The target is an alpha-ketoglutarate-dependent dioxygenase AlkB-like domain-containing protein from Rhabditida.

Target sequence: MKRLRYEKSHWDDAIHLYREREQRKWSPANEIVIQRIRDASFPPDAQHLTYVHILDLHKDGVIKPHIDSIRYCGDVITGVCLLSDAVMRLRHKDRKNELIVDLMLPRRCLYRMGEEGRYEFTHEVLSNEESMFNGQRVEKTRRISIICRDLPHPEHQAEAAAIKMKPIPEAA

Starting nanobody, numbered sequentially along the chain: EVQLVESGGGLVQAGGSLRLSCAASGSISSALLVGWYRQAPGKQRVVVASINSDGDTYYSNSVKGRFTISRDNAKNTVYLQMNSLKPEDTAVYYCWLLLLSMTEYWGQGTQVTVSS

Co-folded model of the target and the binder:
């Protein structure tokens, strides 16, 4: 059995023990699932980022607080949690010790961040050591996230269009 | 924490050149995009140049043909070679990167002043 290789450290230790990939093509069965995620989370006319972000997080891996780029990502971020439960913590970017919301994310859940949650709060996935919800431990194991995003607001689309995301095979 | 540290800024006469460097604490080869923004006095921060993981580059129209972005993945460093500088290039220049997670990181900025 081959050992899975994880990146030891992301950038300044923000994400530890992870693998990630950009996924643009799916099997027919999985395409139906992706379409259901998009239909549930975005308006029918939404313009989506063509890639879906897959993040495979080791059981000891963590995601530290951050806000997704306003220039390269739009109003809605949607994720599906696979394999593991986790606690997502939101903190208001300017009142980090005062405005804190914990979300229990059971495996197979879909979550949607929009509005103030998307722009004014950082989000993180707690380490297994810190993983508590309402005083109860929430064990985190290996977790896979399927993350769908829409295009940024029109005033930023020129910058985003100038970026060559990894090409879809027919475009390369 | 992510550390992006710019250097190479300064005062230069119009027509001159400067080379900005950005030392990164993490691997720039894993970033979706790395680049430079600038903010002139009283204006908004705007993109100057960027380079993706495949080496494809983008330049704003105001700097195209005069500036060159490059990177050295082994040194985790991004460069901006600025030639034929004009007074309107005067700004604070920020190193910047974007990860697949859509997390952005910014340097503290380096001042470039182009005298006429």
């Amino acid at each position: 059995m081959k050992r899975l290789r994880y990146e030891k450290s992301h950038w300044d230790d923000a994400i530890h023990l992870y693998r990630e990939r950009e996924q643009r093509k799916w099997s027919p069965a999985n395409e139906i699932v992706i379409q259901r995620i998009r239909d549930a989370s975005f308006p029918p006319d939404a313009q989506h980022l063509t890639y879906v972000h897959i993040l495979d997080l080791h059981k000891d891996g963590v995601i530290k607080p951050h806000i997704d780029s306003i220039r390269y990502c739009g109003d809605v971020i949607t994720g599906v949690c696979l394999l593991s439960d986790a606690v997502m913590r939101l903190r208001h970017k300017d009142r980090k010790n005062e405005l804190i919301v914990d979300l229990m994310l059971p495996r197979r859940c879909l979550y949607r961040m929009g509005e103030e949650g998307r722009y004014e709060f950082t989000h993180e996935v707690l380490s297994n050591e810190e993983s508590m919800f309402n005083g109860q431990r929430v064990e985190k194991t290996r977790r896979i996230s399927i993350i769908c995003r829409d295009l940024p607001h029109p005033e930023h689309q020129a910058e985003a269009a100038a970026i060559k995301m990894k090409p879809i095979p027919e475009a390369a | 924490e992510v550390q992006l540290v710019e250097s190479g800024g300064g005062l230069v006469q119009a027509g001159g050149s400067l080379r900005l460097s950005c030392a990164a604490s993490g691997s720039i080869s894993s970033a979706l995009l790395v680049g430079w923004y600038r903010q002139a006095p009283g204006k908004q921060r705007v993109v100057v140049a960027s380079i993706n993981s495949d080496g494809d580059t983008y330049y704003s129209n105001s700097v195209k043909g005069r500036f060159t972005i490059s990177r050295d993945n082994a040194k985790n460093t991004v460069y901006l070679q600025m030639n034929s500088l004009k007074p309107e290039d005067t700004a604070v220049y920020y190193c910047w990167l974007l990860l697949l997670s859509m997390t952005e990181y910014w340097g503290q900025g380096t001042q470039v002043t182009v005298s006429s």

All structures and binding changes here are computed predictions, not laboratory measurements.

## Round 1: L100I

Binder L100, in CDR3, rests against target E20, E22, Y51 and H53, and its backbone hydrogen-bonds to Y51. Changing it to isoleucine is predicted to be harmless, with no clear gain, so the starting design remains the running best. I100 gives up the packing against Y51 but keeps the other contacts, which probably makes the two isomers near equivalents here.

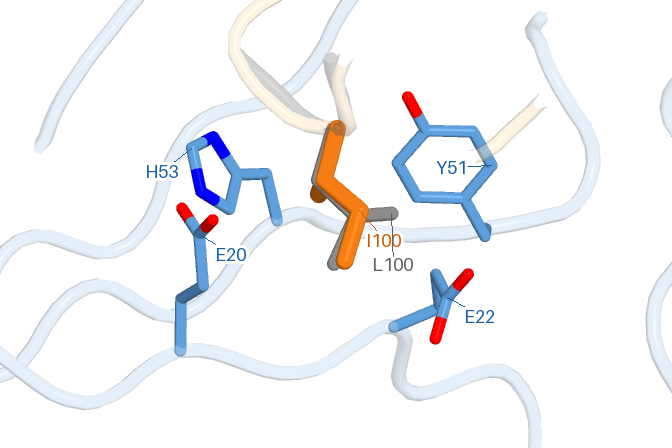
L100I beside target E20, E22, Y51 and H53, with the old side chain gray, the new one orange and target residues blue. These views use one predicted model apiece and draw its polar contacts as dashes; the discussion ignores those that don't recur across predictions.

## Round 2: N52W

In CDR2, binder N52 only grazes target K164. Tryptophan here is expected to leave affinity about the same and is not kept. W52 contacts target I163 and hydrogen-bonds to the backbone of A162, but losses elsewhere, including binder L33 against target Y72, may cancel the gain.

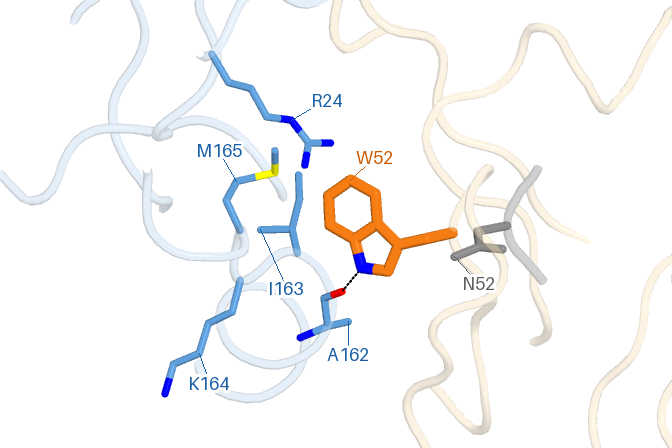
N52W with target A162, I163, K164 and M165.

## Round 3: Y58R + L100H + S101T

Binder Y58 lies against target A162, L100 occupies its site by target Y51 and H53, and the S101 backbone hydrogen-bonds to target R149. The combination is predicted to impair binding and is dropped. No reliable bound structure emerges, so the contacts cannot show which edit is responsible.

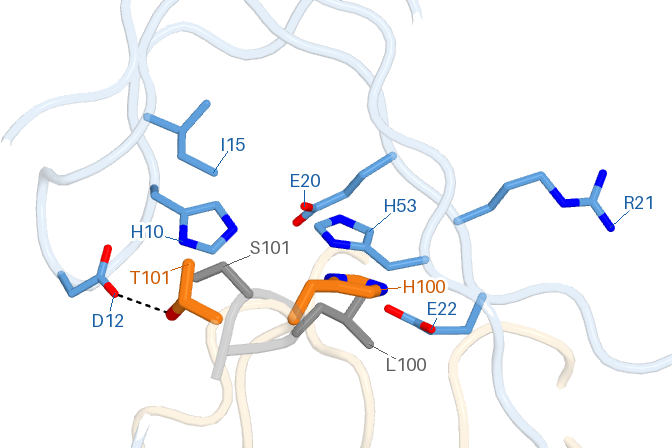
L100H and S101T near target I15, E20, E22 and H53.

## Round 4: L32T + L98N + Y105S

Binder L98 leans on target Y72, while L32 brushes target Y51 and Y105 brushes target D12 and A14. These edits are expected to reduce affinity sharply and are discarded. The nanobody's placement becomes uncertain. All three side chains become smaller and more polar, so lost hydrophobic surface is a plausible cause.

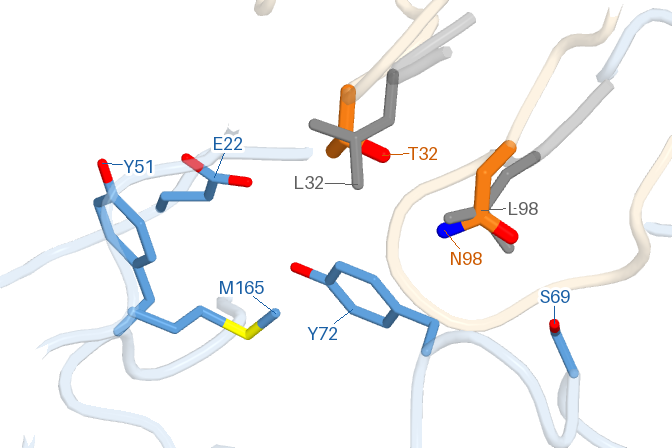
L32T and L98N with target E22, Y51, Y72 and M165.

## Round 5: Y58D + L98V + L99I

Binder Y58 contacts target A162, L98 contacts Y72, and L99 sits against H10 and W11. The set is predicted to be very harmful and is not kept. There is no dependable complex to inspect. Adjacent β-branched residues might distort CDR3, but the new charge at 58 could also be responsible.

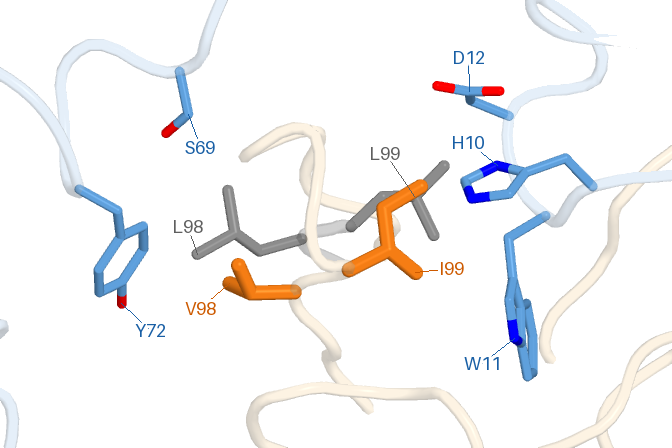
L99I and L98V near target H10, W11 and Y72.

## Round 6: S101K + E104T

Binder S101 makes a backbone hydrogen bond to target R149. Binder E104 touches and hydrogen-bonds to target S69 and forms a salt bridge with R71. Predicted binding is essentially unchanged, and the running best stands. T104 has no lasting target contact, whereas K101 pairs with target D12 and lies along A14 and I15. Binder D54 also gains a salt bridge to target R24, so new interactions may offset the lost ones.

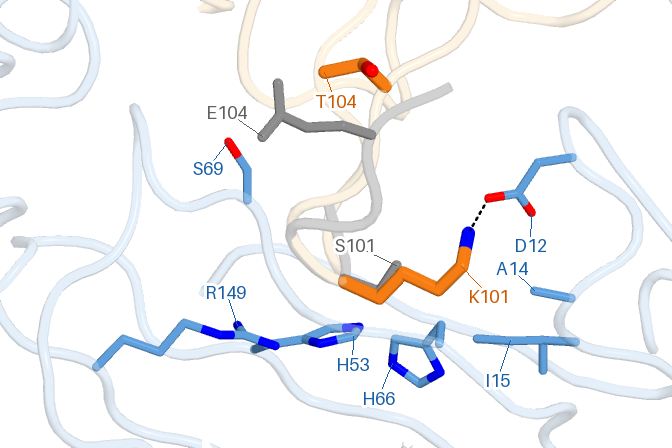
S101K and E104T with target D12, A14, I15, S69 and R149.

## Round 7: L32M + L98E

Binder L32 has only a glancing contact with target Y51, and L98 packs against target Y72. The pair is expected to reduce affinity and is set aside. The binding mode is unresolved. A carboxylate may be a poor substitute for leucine against an aromatic ring, though neither edit is tested alone.

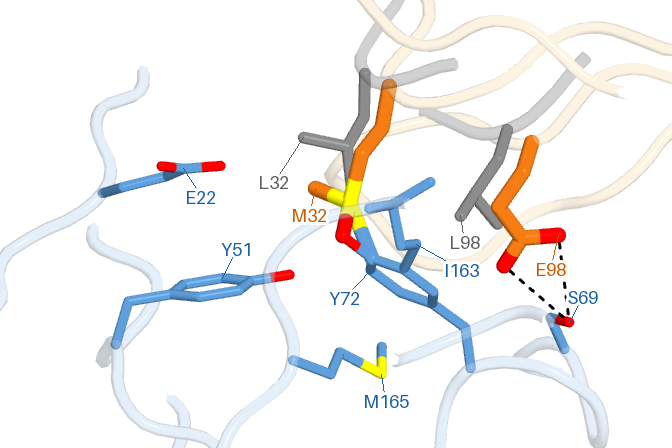
L32M and L98E near target Y51, Y72, I163 and M165.

## Round 8: L97Y + L100Q + E104S

Binder L97 touches target W11, L100 lies among target E20, E22, Y51 and H53, and E104 engages target S69 and R71. Together the edits are predicted to impair binding severely, and they are dropped. No trustworthy arrangement results. Three parts of the CDR3 interface change at once, so the cause cannot be assigned.

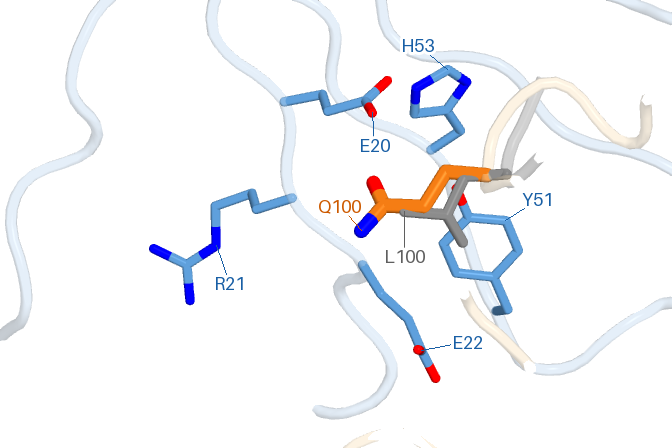
L100Q with target E20, E22, Y51 and H53.

## Round 9: E104M

This edit removes the binder carboxylate that hydrogen-bonds to target S69 and pairs with R71. A large reduction in affinity is expected, so E104 stays. The complex is too uncertain to read, but methionine can replace neither polar interaction. Threonine may have been tolerated in round 6 because it is small and polar, or because S101K compensated.

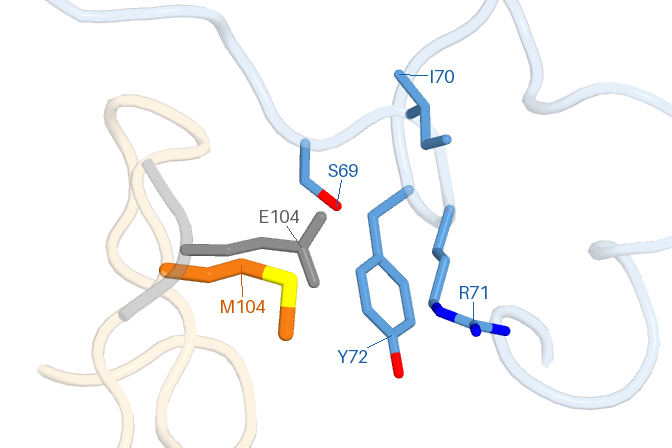
E104M beside target S69, R71 and Y72.

## Round 10: Y58N

The ring of binder Y58 rests on A162, in a helix of the target. Asparagine is predicted to improve binding greatly, and this design becomes the running best. N58 still touches A162. Elsewhere in CDR2, S53 gains a hydrogen bond to target E22 and D54 a salt bridge to target R24, while D56 leaves target K164. The smaller side chain probably lets the loop settle into a better position.

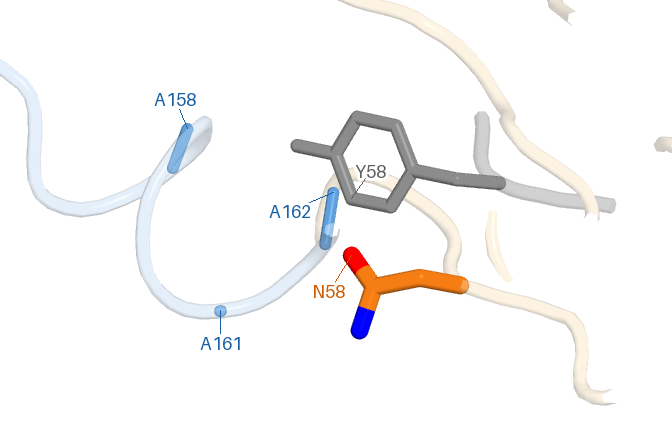
Y58N with target A158, A161 and A162.

## Round 11: S101N + M102K

Binder S101 hydrogen-bonds through its backbone to target R149. Binder M102 is surrounded by target Y51, D68, Y72, C73, R149 and I163, with a backbone hydrogen bond to S69. The pair is predicted to be very harmful and is discarded. No convincing complex forms. Burying a lysine near R149 is a likely cost, although S101N may contribute.

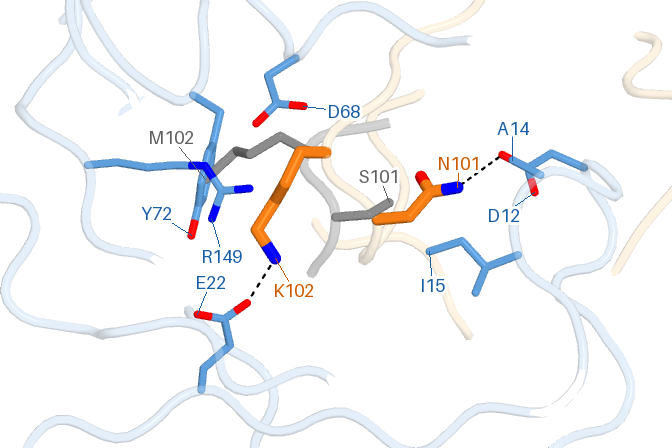
M102K and S101N near target D12, D68, Y72 and R149.

## Round 12: L32R + L98F + L99R

In the running best, binder L32 contacts target Y51, I163 and M165, L98 contacts Y72, and L99 contacts W11. Affinity is expected to fall steeply, and the edits are not kept. The bound position cannot be established. A charge in the hydrophobic surroundings of 32 or crowding at 98 could explain the result, but no single edit can be blamed.

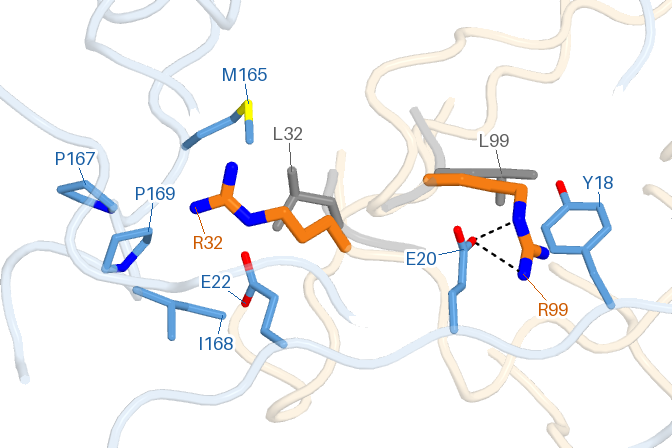
L32R and L99R with target Y18, E20, E22 and M165.

## Round 13: S27T + L32Y

In CDR1, the binder S27 backbone hydrogen-bonds to target W11, and L32 lies against target Y51, I163 and M165. These edits are predicted to be harmless but bring no advantage, so the running best holds. T27 only skims W11, and Y32 contacts target E22 and Y51. The CDR2 links to target E22 and R24 disappear, perhaps balanced by new framework and CDR2 contacts with target E159 and A161.

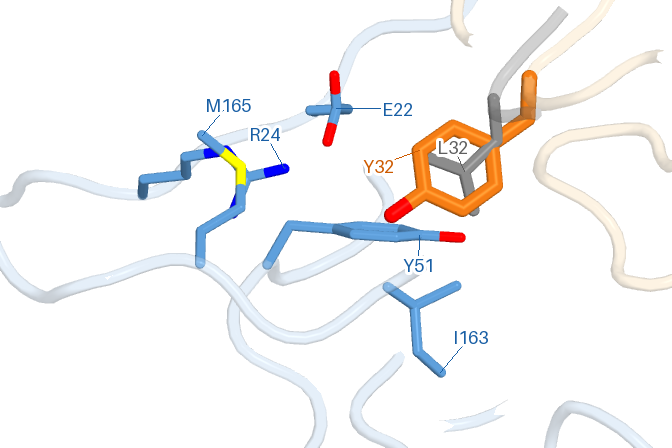
L32Y beside target E22, Y51, I163 and M165.

## Round 14: L100I + T103I

Binder L100 now touches target E20, R21 and H53, with backbone hydrogen bonds to H53 and R149. Binder T103 hardly reaches target D12 and H66. The pair is expected to enhance affinity, and both edits join the running best. I103 packs against target I15 and H66, while I100 adds contact with Y51 and moves its backbone hydrogen bonding there. Since L100I was neutral in round 1, the added hydrophobic contact at 103 is the likelier source, though that comparison predates Y58N.

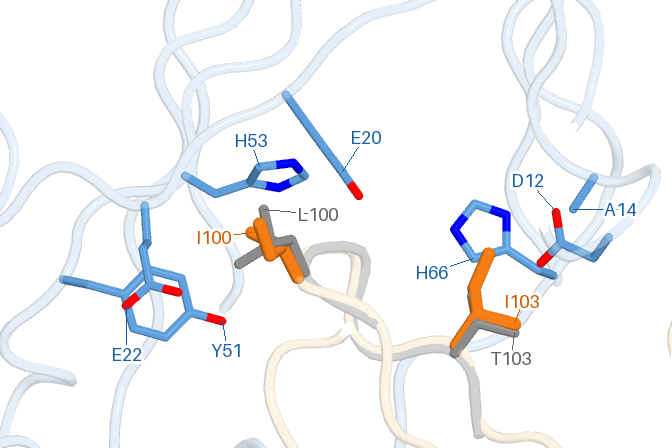
L100I and T103I with target D12, E20, Y51, H53 and H66.

## Round 15: I103E

Binder I103 sits against target I15 and H66. Glutamate in its place is predicted to impair binding strongly, so isoleucine stays. E103 keeps H66 but loses I15, and binder I100 loses both its packing and its hydrogen bond with target Y51. The site appears to favor a hydrophobic group, and nearby target D12 may repel the acid.

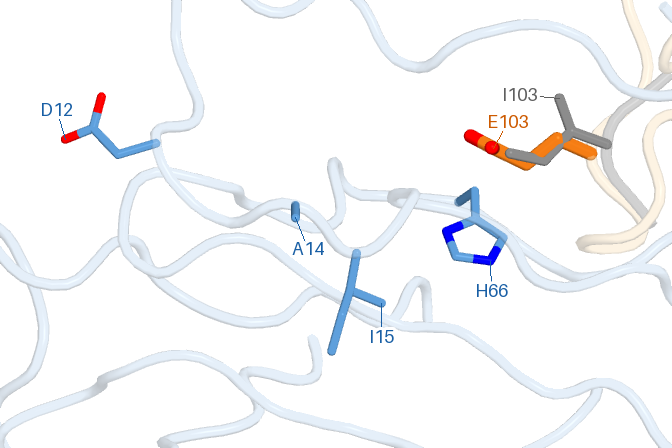
I103E near target D12, I15 and H66.

## Round 16: L33I + N58F

Binder L33 touches target Y72, A162 and I163, and N58 touches A162. The combination is expected to reduce affinity greatly and is dropped. I33 loses A162, while F58 contacts target E159 and A162. Binder D56 gains a salt bridge to target K164, but the hydrogen bonds from binder S27 to target W11 and binder S53 to target E22 vanish. A ring at 58 may undo the shift seen in round 10, though L33I could share the blame.

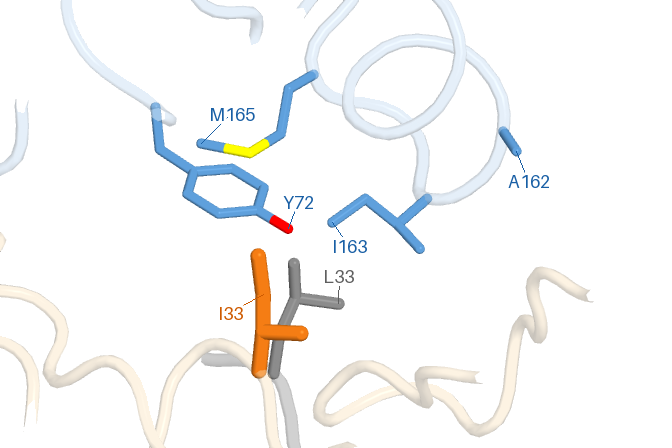
L33I with target Y72, A162, I163 and M165.

## Round 17: T57L

Binder T57, in CDR2, makes no persistent contact with the target. Leucine is predicted to be harmless, with no real benefit, and the running best is unchanged. L57 makes no stable contact either, which probably explains the indifference.

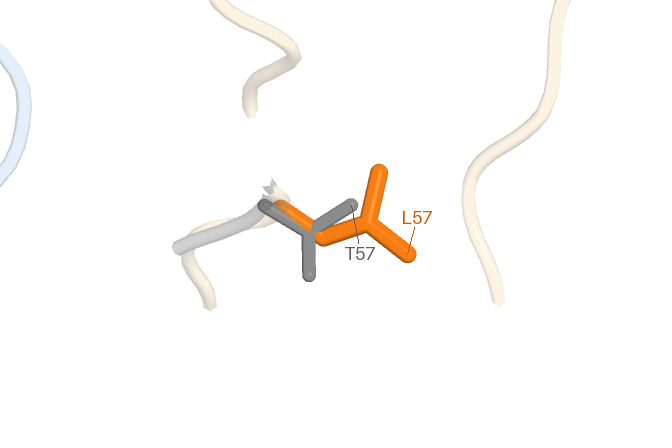
T57L, with no target residue close enough to be drawn.

## Round 18: D54A + T57L + L99R

Binder D54 forms a salt bridge with target R24, T57 has no regular target partner, and L99 lies against target W11. The three edits are predicted to improve binding and are carried forward. R99 packs against and hydrogen-bonds to target Y18 and forms a salt bridge with E20. A54 touches target M165, the L57 backbone hydrogen-bonds to K166, and binder N52 bonds to the backbone of target A162 and K164.

T57L did little alone, so the gain plausibly comes from the new charge pair, a resettled CDR2, or both. L99R also appeared in round 12, which suggests that its companions or the earlier background caused that loss.

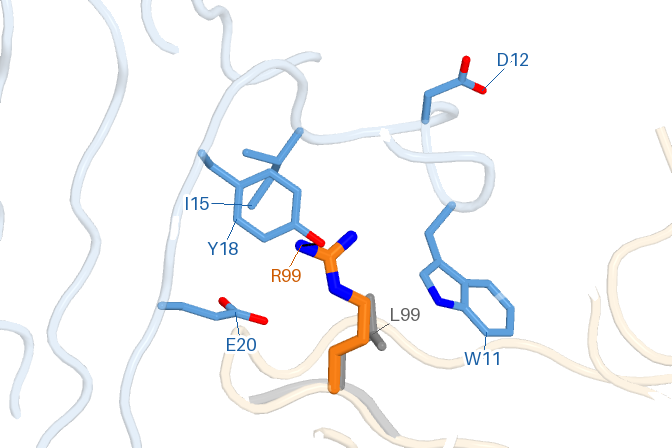
L99R with target W11, Y18 and E20.

## What the target wants

The overall best design carries D54A + T57L + Y58N + L99R + L100I + T103I. It has a confidently modelled interface and is expected to have much higher affinity than the start.

Its sequence: EVQLVESGGGLVQAGGSLRLSCAASGSISSALLVGWYRQAPGKQRVVVASINSAGDLNYSNSVKGRFTISRDNAKNTVYLQMNSLKPEDTAVYYCWLLRISMIEYWGQGTQVTVSS

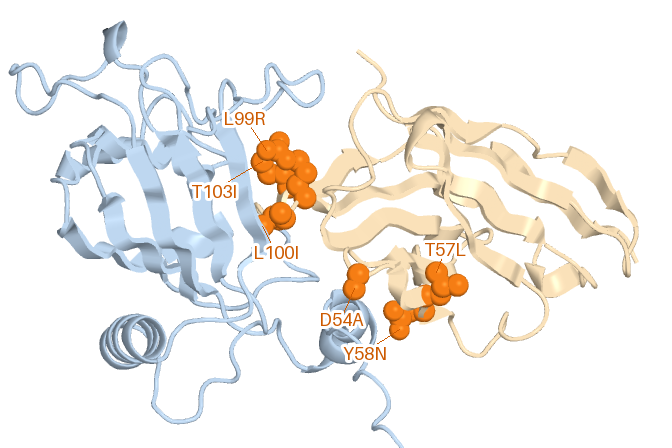
The whole final complex, with the target pale blue, the binder pale orange and side chains that differ from the start as orange spheres.

The predictions favor a largely hydrophobic CDR3 with well-placed charges. On the binder, that means leucine or isoleucine at 100 against target E20, Y51 and H53, methionine at 102 among target Y51, Y72 and C73, and isoleucine at 103 against target I15 and H66. Binder W96 and L98 cover target Y72, while L4, A24 and L97 meet target W11. Binder E104 complements target S69 and R71, and R99 suits target Y18 and E20, although its benefit is not isolated.

Around target A162 to K166, the predictions favor a small, neutral asparagine at binder 58, the largest gain from a lone edit, and a CDR2 that hydrogen-bonds to the target backbone. Additional contacts alone, as with N52W, need not improve predicted binding.

The clearest things to avoid are glutamate at binder 103 and methionine at 104. Lysine at 102, a ring at 58 and replacement of L98 also look unfavorable, with the caution that lysine at 102, phenylalanine at 58 and every substitute for L98 are tested only alongside other edits.